Engineer: The target is the cold shock protein CspA from Alphaproteobacteria: MATGTVKWFNATKGYGFIQSDSGGKDVFLHISAVERAGLSTVNEGAKVSFDVMSNRGKESAENLKVL

The starting binder is a nanobody, numbered sequentially along its chain rather than by an antibody scheme: EVQLVESGGGLVQPGGSLRLSCAASGRTSNIIVMAWYRQAPGKGRELVAGIYLDGITRYADSVKGRFTISRDNAKNTLYLQMNSLRPEDTAVYYCVADVQRRASATIYPSDLVEYWGQGTLVTVSS

Modelled complex:
């Protein structure tokens, strides 16, 4: 489990990025992870917890929760 | 620079099928998203389907179960298989790519460039 802040999210395009509290590379956030958390979107600046998953060498956020 | 060229549009009867293709060329290594948008006469552009860097796909509600987006990374080609076409699917279909301008660990909206193809017309009419 990691924590961070939603850096930006574009619900029309269906993706955004999270700035991780641990630093390093921004984490890709797909709208499907937002929808699985019961939300239609997330606000810039929202504090979140998430798991980092790797697929085809690309990391993304899963198991998203707004804190 | 990324260049996108669509093909596969045409006239089809209701209930028919078409497969759209979009060949991507140029500096394609930093593509975040490839998507199909459409614009019907007198309407704005709307997302039809997208495929994201992690392989996840997204569909507009109006096309779920009828359209399938896919991508052949070896050929840098995006596809849209359109089945059970309806007159309301009539539109110009655009291939769109969001490309990160340069490799970076931090990604701001201003670092993304959106490239559009010229579009391919799909007409569904009896």
């Amino acid at each position: 489990m990691a924590t961070g802040t939603v850096k930006w999210f574009n619900a029309t395009k269906g993706y955004g990025f999270i700035q991780s509290d641990s630093g390093g590379k921004d984490v890709f956030l797909h709208i499907s992870a937002v929808e699985r958390a019961g939300l239609s979107t997330v606000n810039e600046g929202a504090k979140v917890s998430f798991d980092v998953m790797s697929n085809r060498g690309k990391e993304s956020a899963e198991n998203l929760k707004v804190l | 620079e990324v260049q996108l060229v669509e093909s596969g549009g045409g006239l089809v009867q209701p209930g028919g099928s078409l497969r759209l293709s979009c060949a991507a060329s140029g500096r394609t290594s930093n593509i975040i998203v490839m998507a199909w948008y459409r614009q019907a006469p007198g309407k704005g552009r709307e997302l039809v389907a997208g495929i994201y860097l992690d392989g996840i796909t997204r569909y507009a509600d109006s096309v779920k179960g009828r359209f399938t987006i896919s991508r052949d990374n070896a050929k840098n080609t995006l596809y849209l298989q359109m089945n059970s076409l309806r007159p309301e699917d009539t539109a110009v279909y655009y291939c769109v790519a969001d490309v990160q301008r340069r490799a970076s660990a931090t990604i701001y909206p201003s670092d993304l460039v959106e490239y559009w193809g010229q579009g391919t017309l799909v007409t569904v009419s009896s």

How does it sit?

Analyst: The structures, and every verdict on whether binding rises, falls or holds, are computed rather than measured. The nanobody covers the target's exposed aromatics, W8, Y15, F17, F28 and H30. CDR1 touches Y15, while CDR2 lies across Y15, F28 and H30. CDR3 covers W8 and F17, pairs with the backbone of target D26, and makes salt bridges to target K13 through its own D98 and E114.

Engineer: Is the L112V variant a stronger or weaker binder than the start?

Analyst: Stronger, by prediction, so it becomes the template for the next substitutions. In CDR3, leucine rests against target W8 and Y15, whereas valine reaches only W8. Binder D98 now packs against target Y15, and binder I32 against target F28, so the smaller side chain may let the loops settle differently.

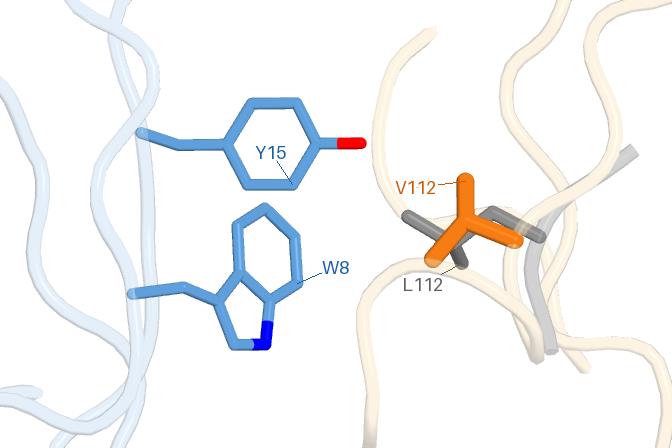
L112V beside target W8 and Y15, with the old side chain gray, the new one orange and target residues blue. The close-ups each come from a single predicted structure, whose polar contacts are dashed; the discussion ignores those that don't recur across predictions.

Engineer: Briefly: T106S and binding?

Analyst: No predicted effect, and the template stays. This CDR3 threonine only grazes target K7 and D26. Serine forms a hydrogen bond to K7, but a bond to an exposed lysine may gain little over bonding to water.

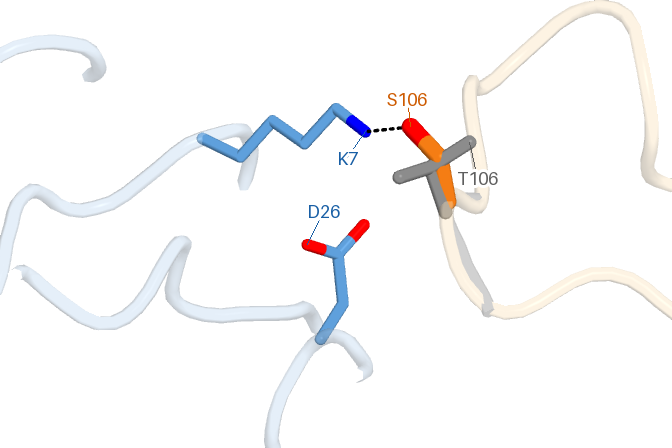
T106S with target K7 and D26.

Engineer: Is D98E/T106S predicted to improve on the template?

Analyst: No, it is a step backward. Serine again bonds to target K7. At CDR3 position 98, glutamate keeps aspartate's salt bridge to target K13, its hydrogen bond to target Y15 and its packing on both. The contacts don't explain the loss, though T106S being neutral alone casts suspicion on D98E.

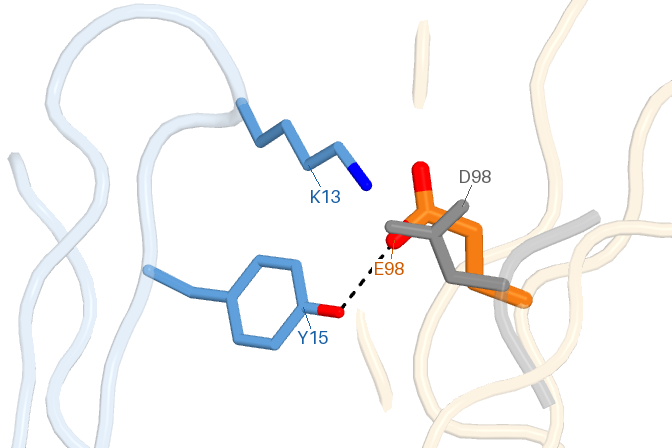
D98E with target K13 and Y15.

Engineer: Does D98E alone reduce binding?

Analyst: Yes, it sharply reduces predicted binding. The salt bridge and hydrogen bond survive, but the residue stops packing against target Y15, and binder V112 loses target W8. New CDR2 contacts don't compensate. Fitting an extra methylene between the same partners may displace CDR3.

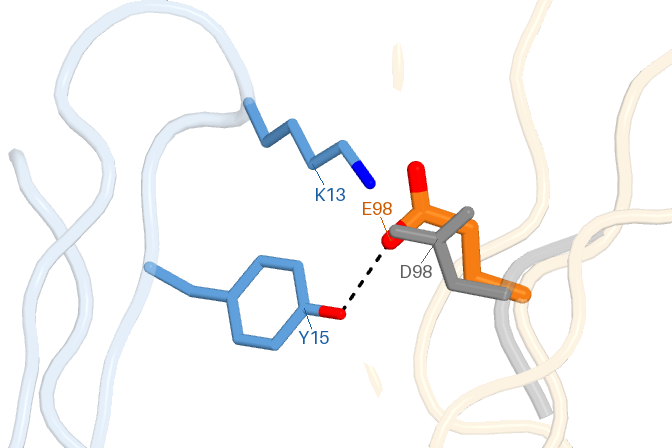
D98E as a single substitution, beside target K13 and Y15.

Engineer: Is Y52T/I107W expected to enhance or reduce affinity?

Analyst: It is expected to reduce it greatly. In CDR2, Y52 bonds to the backbone of target K13 and lies against Y15, F28 and H30; threonine keeps only the last two. In CDR3, tryptophan retains isoleucine's backbone hydrogen bonds to target W8 and D26 and its contact with F17, adding packing on D26. Losing the tyrosine looks the likelier cause, but the substitutions aren't separated.

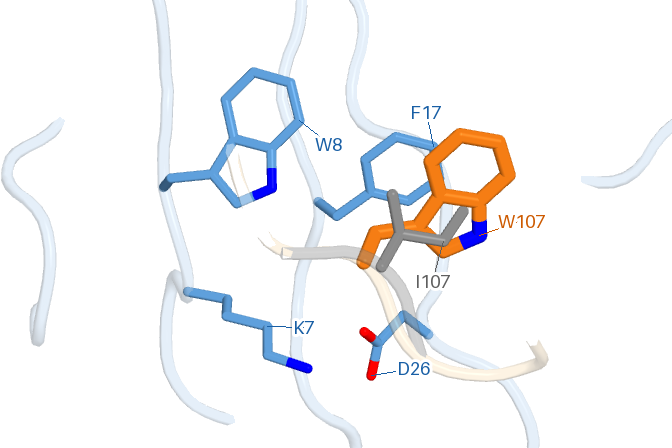
I107W with target K7, W8, F17 and D26.

Engineer: Is the A105E/V112F variant predicted to bind more strongly?

Analyst: No, it appears to bind far more weakly. In CDR3, glutamate keeps alanine's contact with target K25 and backbone pairing with D26, without gaining a salt bridge. Phenylalanine reaches target F17 as well as W8, but binder L53 and D54 come off target F28. Added bulk in CDR3 may shift CDR2, though either substitution could be responsible.

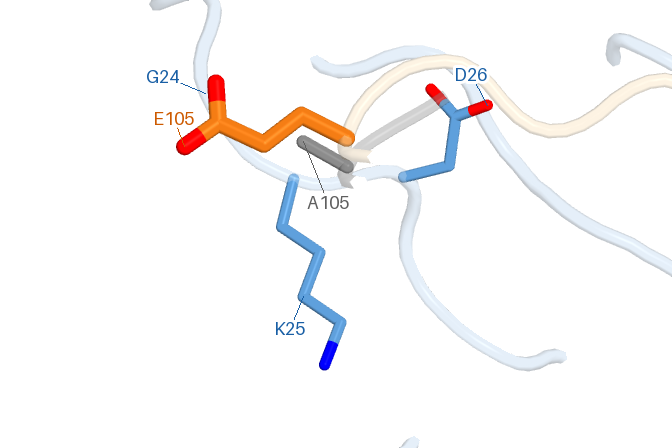
A105E with target G24, K25 and D26.

Engineer: Is G55V/V112L stronger or weaker than the template?

Analyst: Stronger, as modelled, and it becomes the template. In CDR2, glycine only brushes target R56, while valine nestles against target N55, R56 and K58, plausibly using the nonpolar stretches of the long basic side chains. Position 112 returns to leucine and regains target Y15. Binder R58 also gives up a hydrogen bond to the backbone of target T12, gaining packing on target H30 and I31 and a salt bridge to E35.

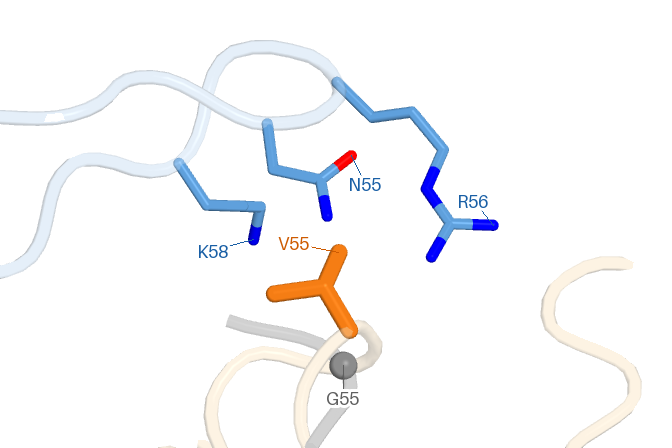
G55V with target N55, R56 and K58.

Engineer: Briefly: D98E on this template?

Analyst: It impairs predicted binding here too. Glutamate keeps the same links to target K13 and Y15, but binder I32 loses target F28. Since the charge is unchanged, side-chain length seems to be what matters.

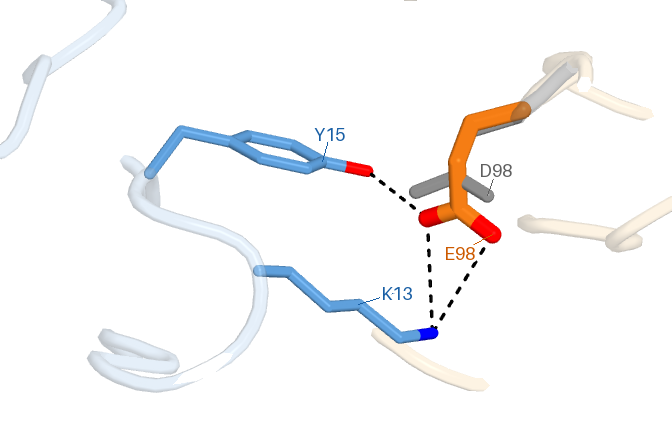
D98E in the template carrying V55, with target K13 and Y15.

Engineer: Is A105S predicted to be an improvement?

Analyst: No, it is roughly equal, so alanine stays. Both residues touch target K25 and pair with the backbone of D26. That hydrogen bond uses the binder's main chain, which probably explains why another small residue serves as well.

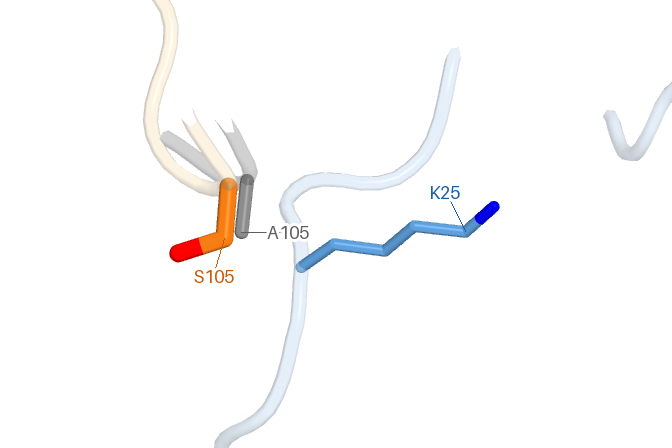
A105S beside target K25.

Engineer: Does I56N/Y108M reduce binding?

Analyst: Yes, the predicted drop is large. Asparagine in CDR2 still meets target H30, and methionine in CDR3 still meets target K7. However, binder R58 loses H30 and its salt bridge to target E35, and binder I32 leaves target F28. A polar amide may cover the histidine ring less well than isoleucine, but the methionine could contribute too.

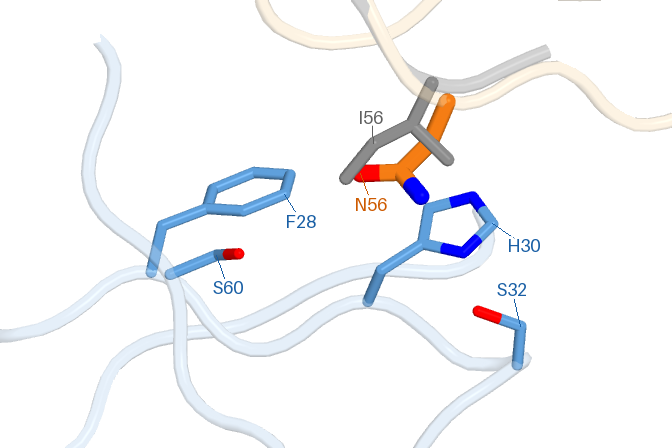
I56N with target F28, H30, S32 and S60.

Engineer: Is T106K expected to be affinity-enhancing or affinity-reducing?

Analyst: It is expected to be neither, and threonine stays. In this template threonine leans on target D26. Lysine makes a salt bridge with it and a hydrogen bond to the backbone of target G24. The cost of desolvating and ordering a flexible side chain may cancel those gains.

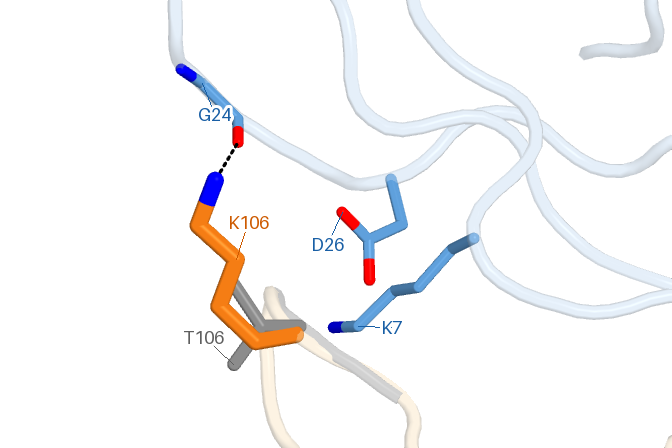
T106K with target K7, G24 and D26.

Engineer: Is the D54E/I56P variant predicted to bind more strongly?

Analyst: No, it appears much weaker. In CDR2, D54 skims target R56 and K58, and I56 sits on target H30; neither replacement holds a lasting contact. Binder Y52 also loses target Y15 and its bond to the K13 backbone. Proline restricts the main chain and may reshape the loop, although its effect isn't isolated.

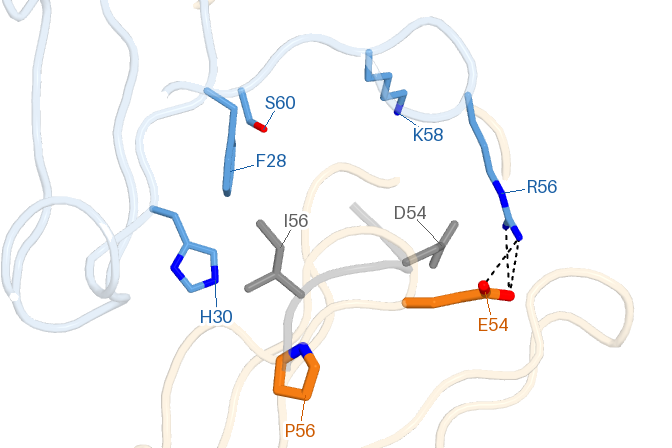
D54E/I56P with target F28, H30, R56, K58 and S60.

Engineer: Is L53F/D98Y a stronger or weaker binder than the template?

Analyst: Far weaker, by prediction. In CDR2, phenylalanine keeps leucine's contacts with target F28 and K58 and adds N55, R56 and S60, but binder V55 loses target N55 and K58. The two side chains may compete for space. Tyrosine at 98 still touches target K13 and Y15, but trades the salt bridge and the Y15 hydrogen bond for a bond to the K13 backbone. Either change could be costly.

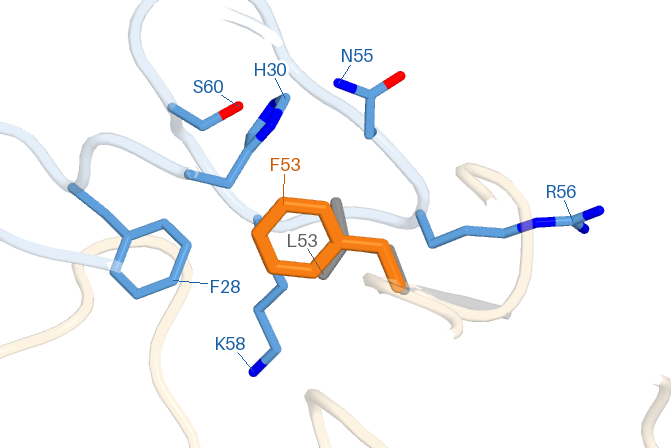
L53F, with the old binder laid onto the new pose, near target F28, N55, R56, K58 and S60.

Engineer: Briefly: I32F and binding?

Analyst: It impairs computed binding. This CDR1 isoleucine packs against target F28, whereas phenylalanine goes to target F17. The ring may not fit the original spot, and F17 is already in contact with binder I107.

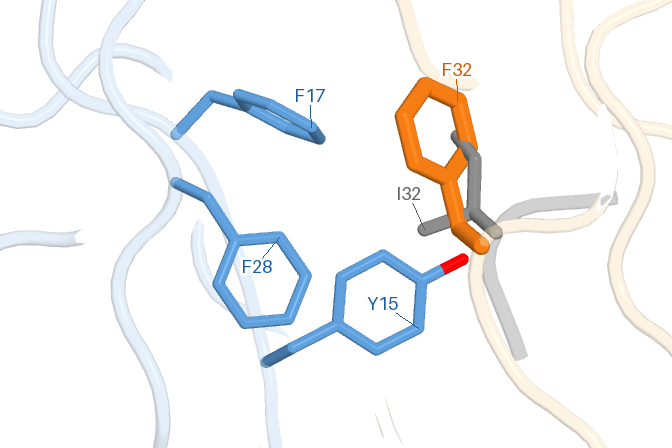
I32F with target Y15, F17 and F28.

Engineer: Is Y52Q/I107W predicted to improve on the template?

Analyst: No, it is a large step backward. No reliable pose emerges, so I can't say what becomes of either residue's contacts. Both variants that replace binder Y52 fare very poorly, which suggests its ring and hydroxyl matter, but both also carry I107W.

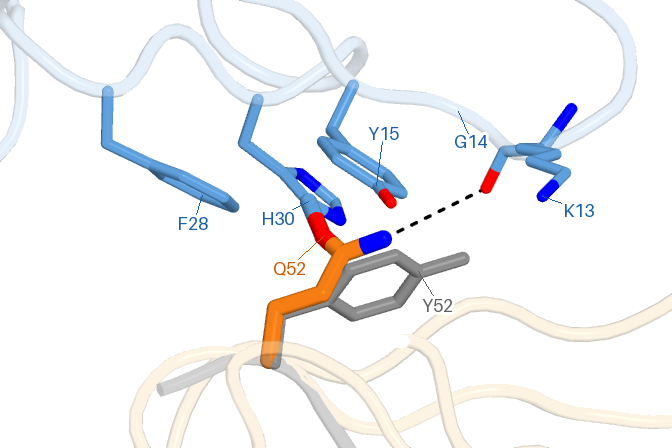
Y52Q with target K13, G14, Y15, F28 and H30.

Engineer: Does I107Y reduce binding?

Analyst: No, predicted binding holds, and the template is unchanged. Like isoleucine, tyrosine lies on target F17 while its backbone bonds to target W8 and D26. The position evidently has room for one ring, though that doesn't establish that tryptophan is tolerated.

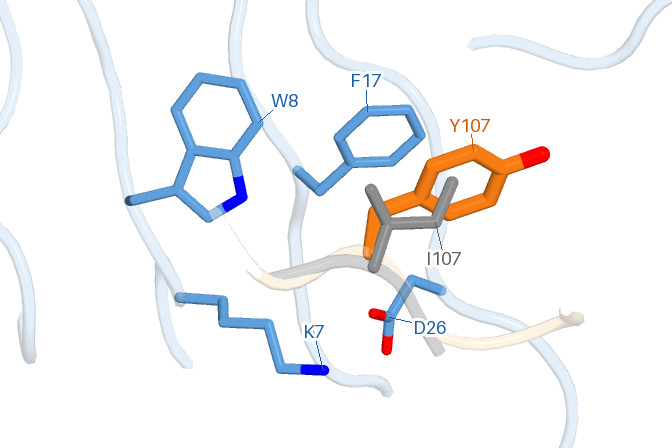
I107Y with target K7, W8, F17 and D26.

Engineer: Is Y108T expected to enhance or reduce affinity?

Analyst: It is expected to do neither, so tyrosine stays. The ring rests on target K7, while threonine hardly reaches K7 or W8, so that packing seems to contribute little. This points toward I56N in the earlier I56N/Y108M loss, without proving it.

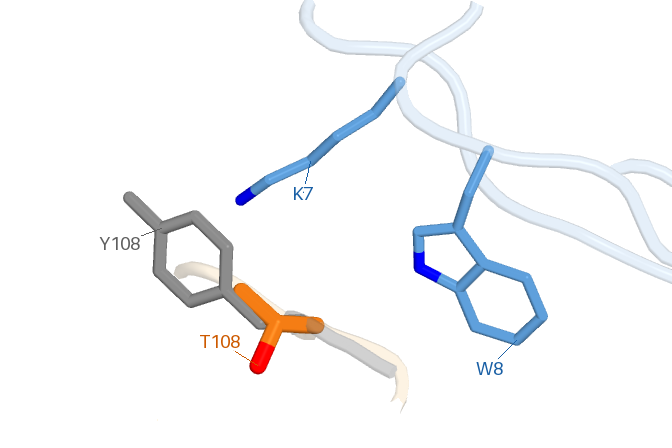
Y108T with target K7 and W8.

Engineer: Which design is best overall?

Analyst: The template that comes from G55V/V112L: EVQLVESGGGLVQPGGSLRLSCAASGRTSNIIVMAWYRQAPGKGRELVAGIYLDVITRYADSVKGRFTISRDNAKNTLYLQMNSLRPEDTAVYYCVADVQRRASATIYPSDLVEYWGQGTLVTVSS

Because position 112 is back to leucine, it differs from the start only by G55V. It is predicted to bind far better than the start, a gain that can therefore be assigned to that substitution. Confidence in the modelled interface is moderate.

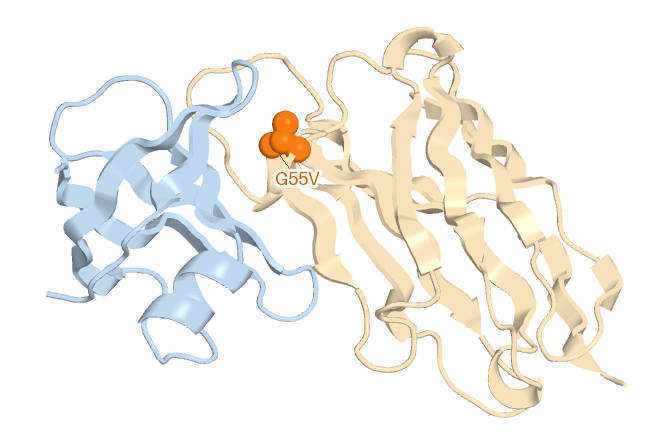
The whole final complex, with the target pale blue, the binder pale orange and the G55V side chain as orange spheres.

Engineer: What does this target want from a binder?

Analyst: The predictions favor covering its aromatic face with mostly aliphatic side chains: binder I32 and L53 on target F28, binder I56 on target H30, and leucine or valine at binder 112 on target W8. They favor keeping binder Y52, which spans three target rings, and placing valine at 55 against target N55, R56 and K58. Binder 98 does best as aspartate, linking target K13 and Y15.

Binder 105 to 108 seems to hold on mainly through its backbone. It tolerates several substitutions, but extra polar bonds from 106 bring no predicted gain.

The predictions argue against glutamate at 98 and phenylalanine at 32. Less certainly, since the evidence comes from paired substitutions, they disfavor replacing Y52, asparagine or proline at 56, glutamate at 54 or 105, and aromatic rings at 53, 98 or 112. A new contact seems worth little here if it costs the ones around it.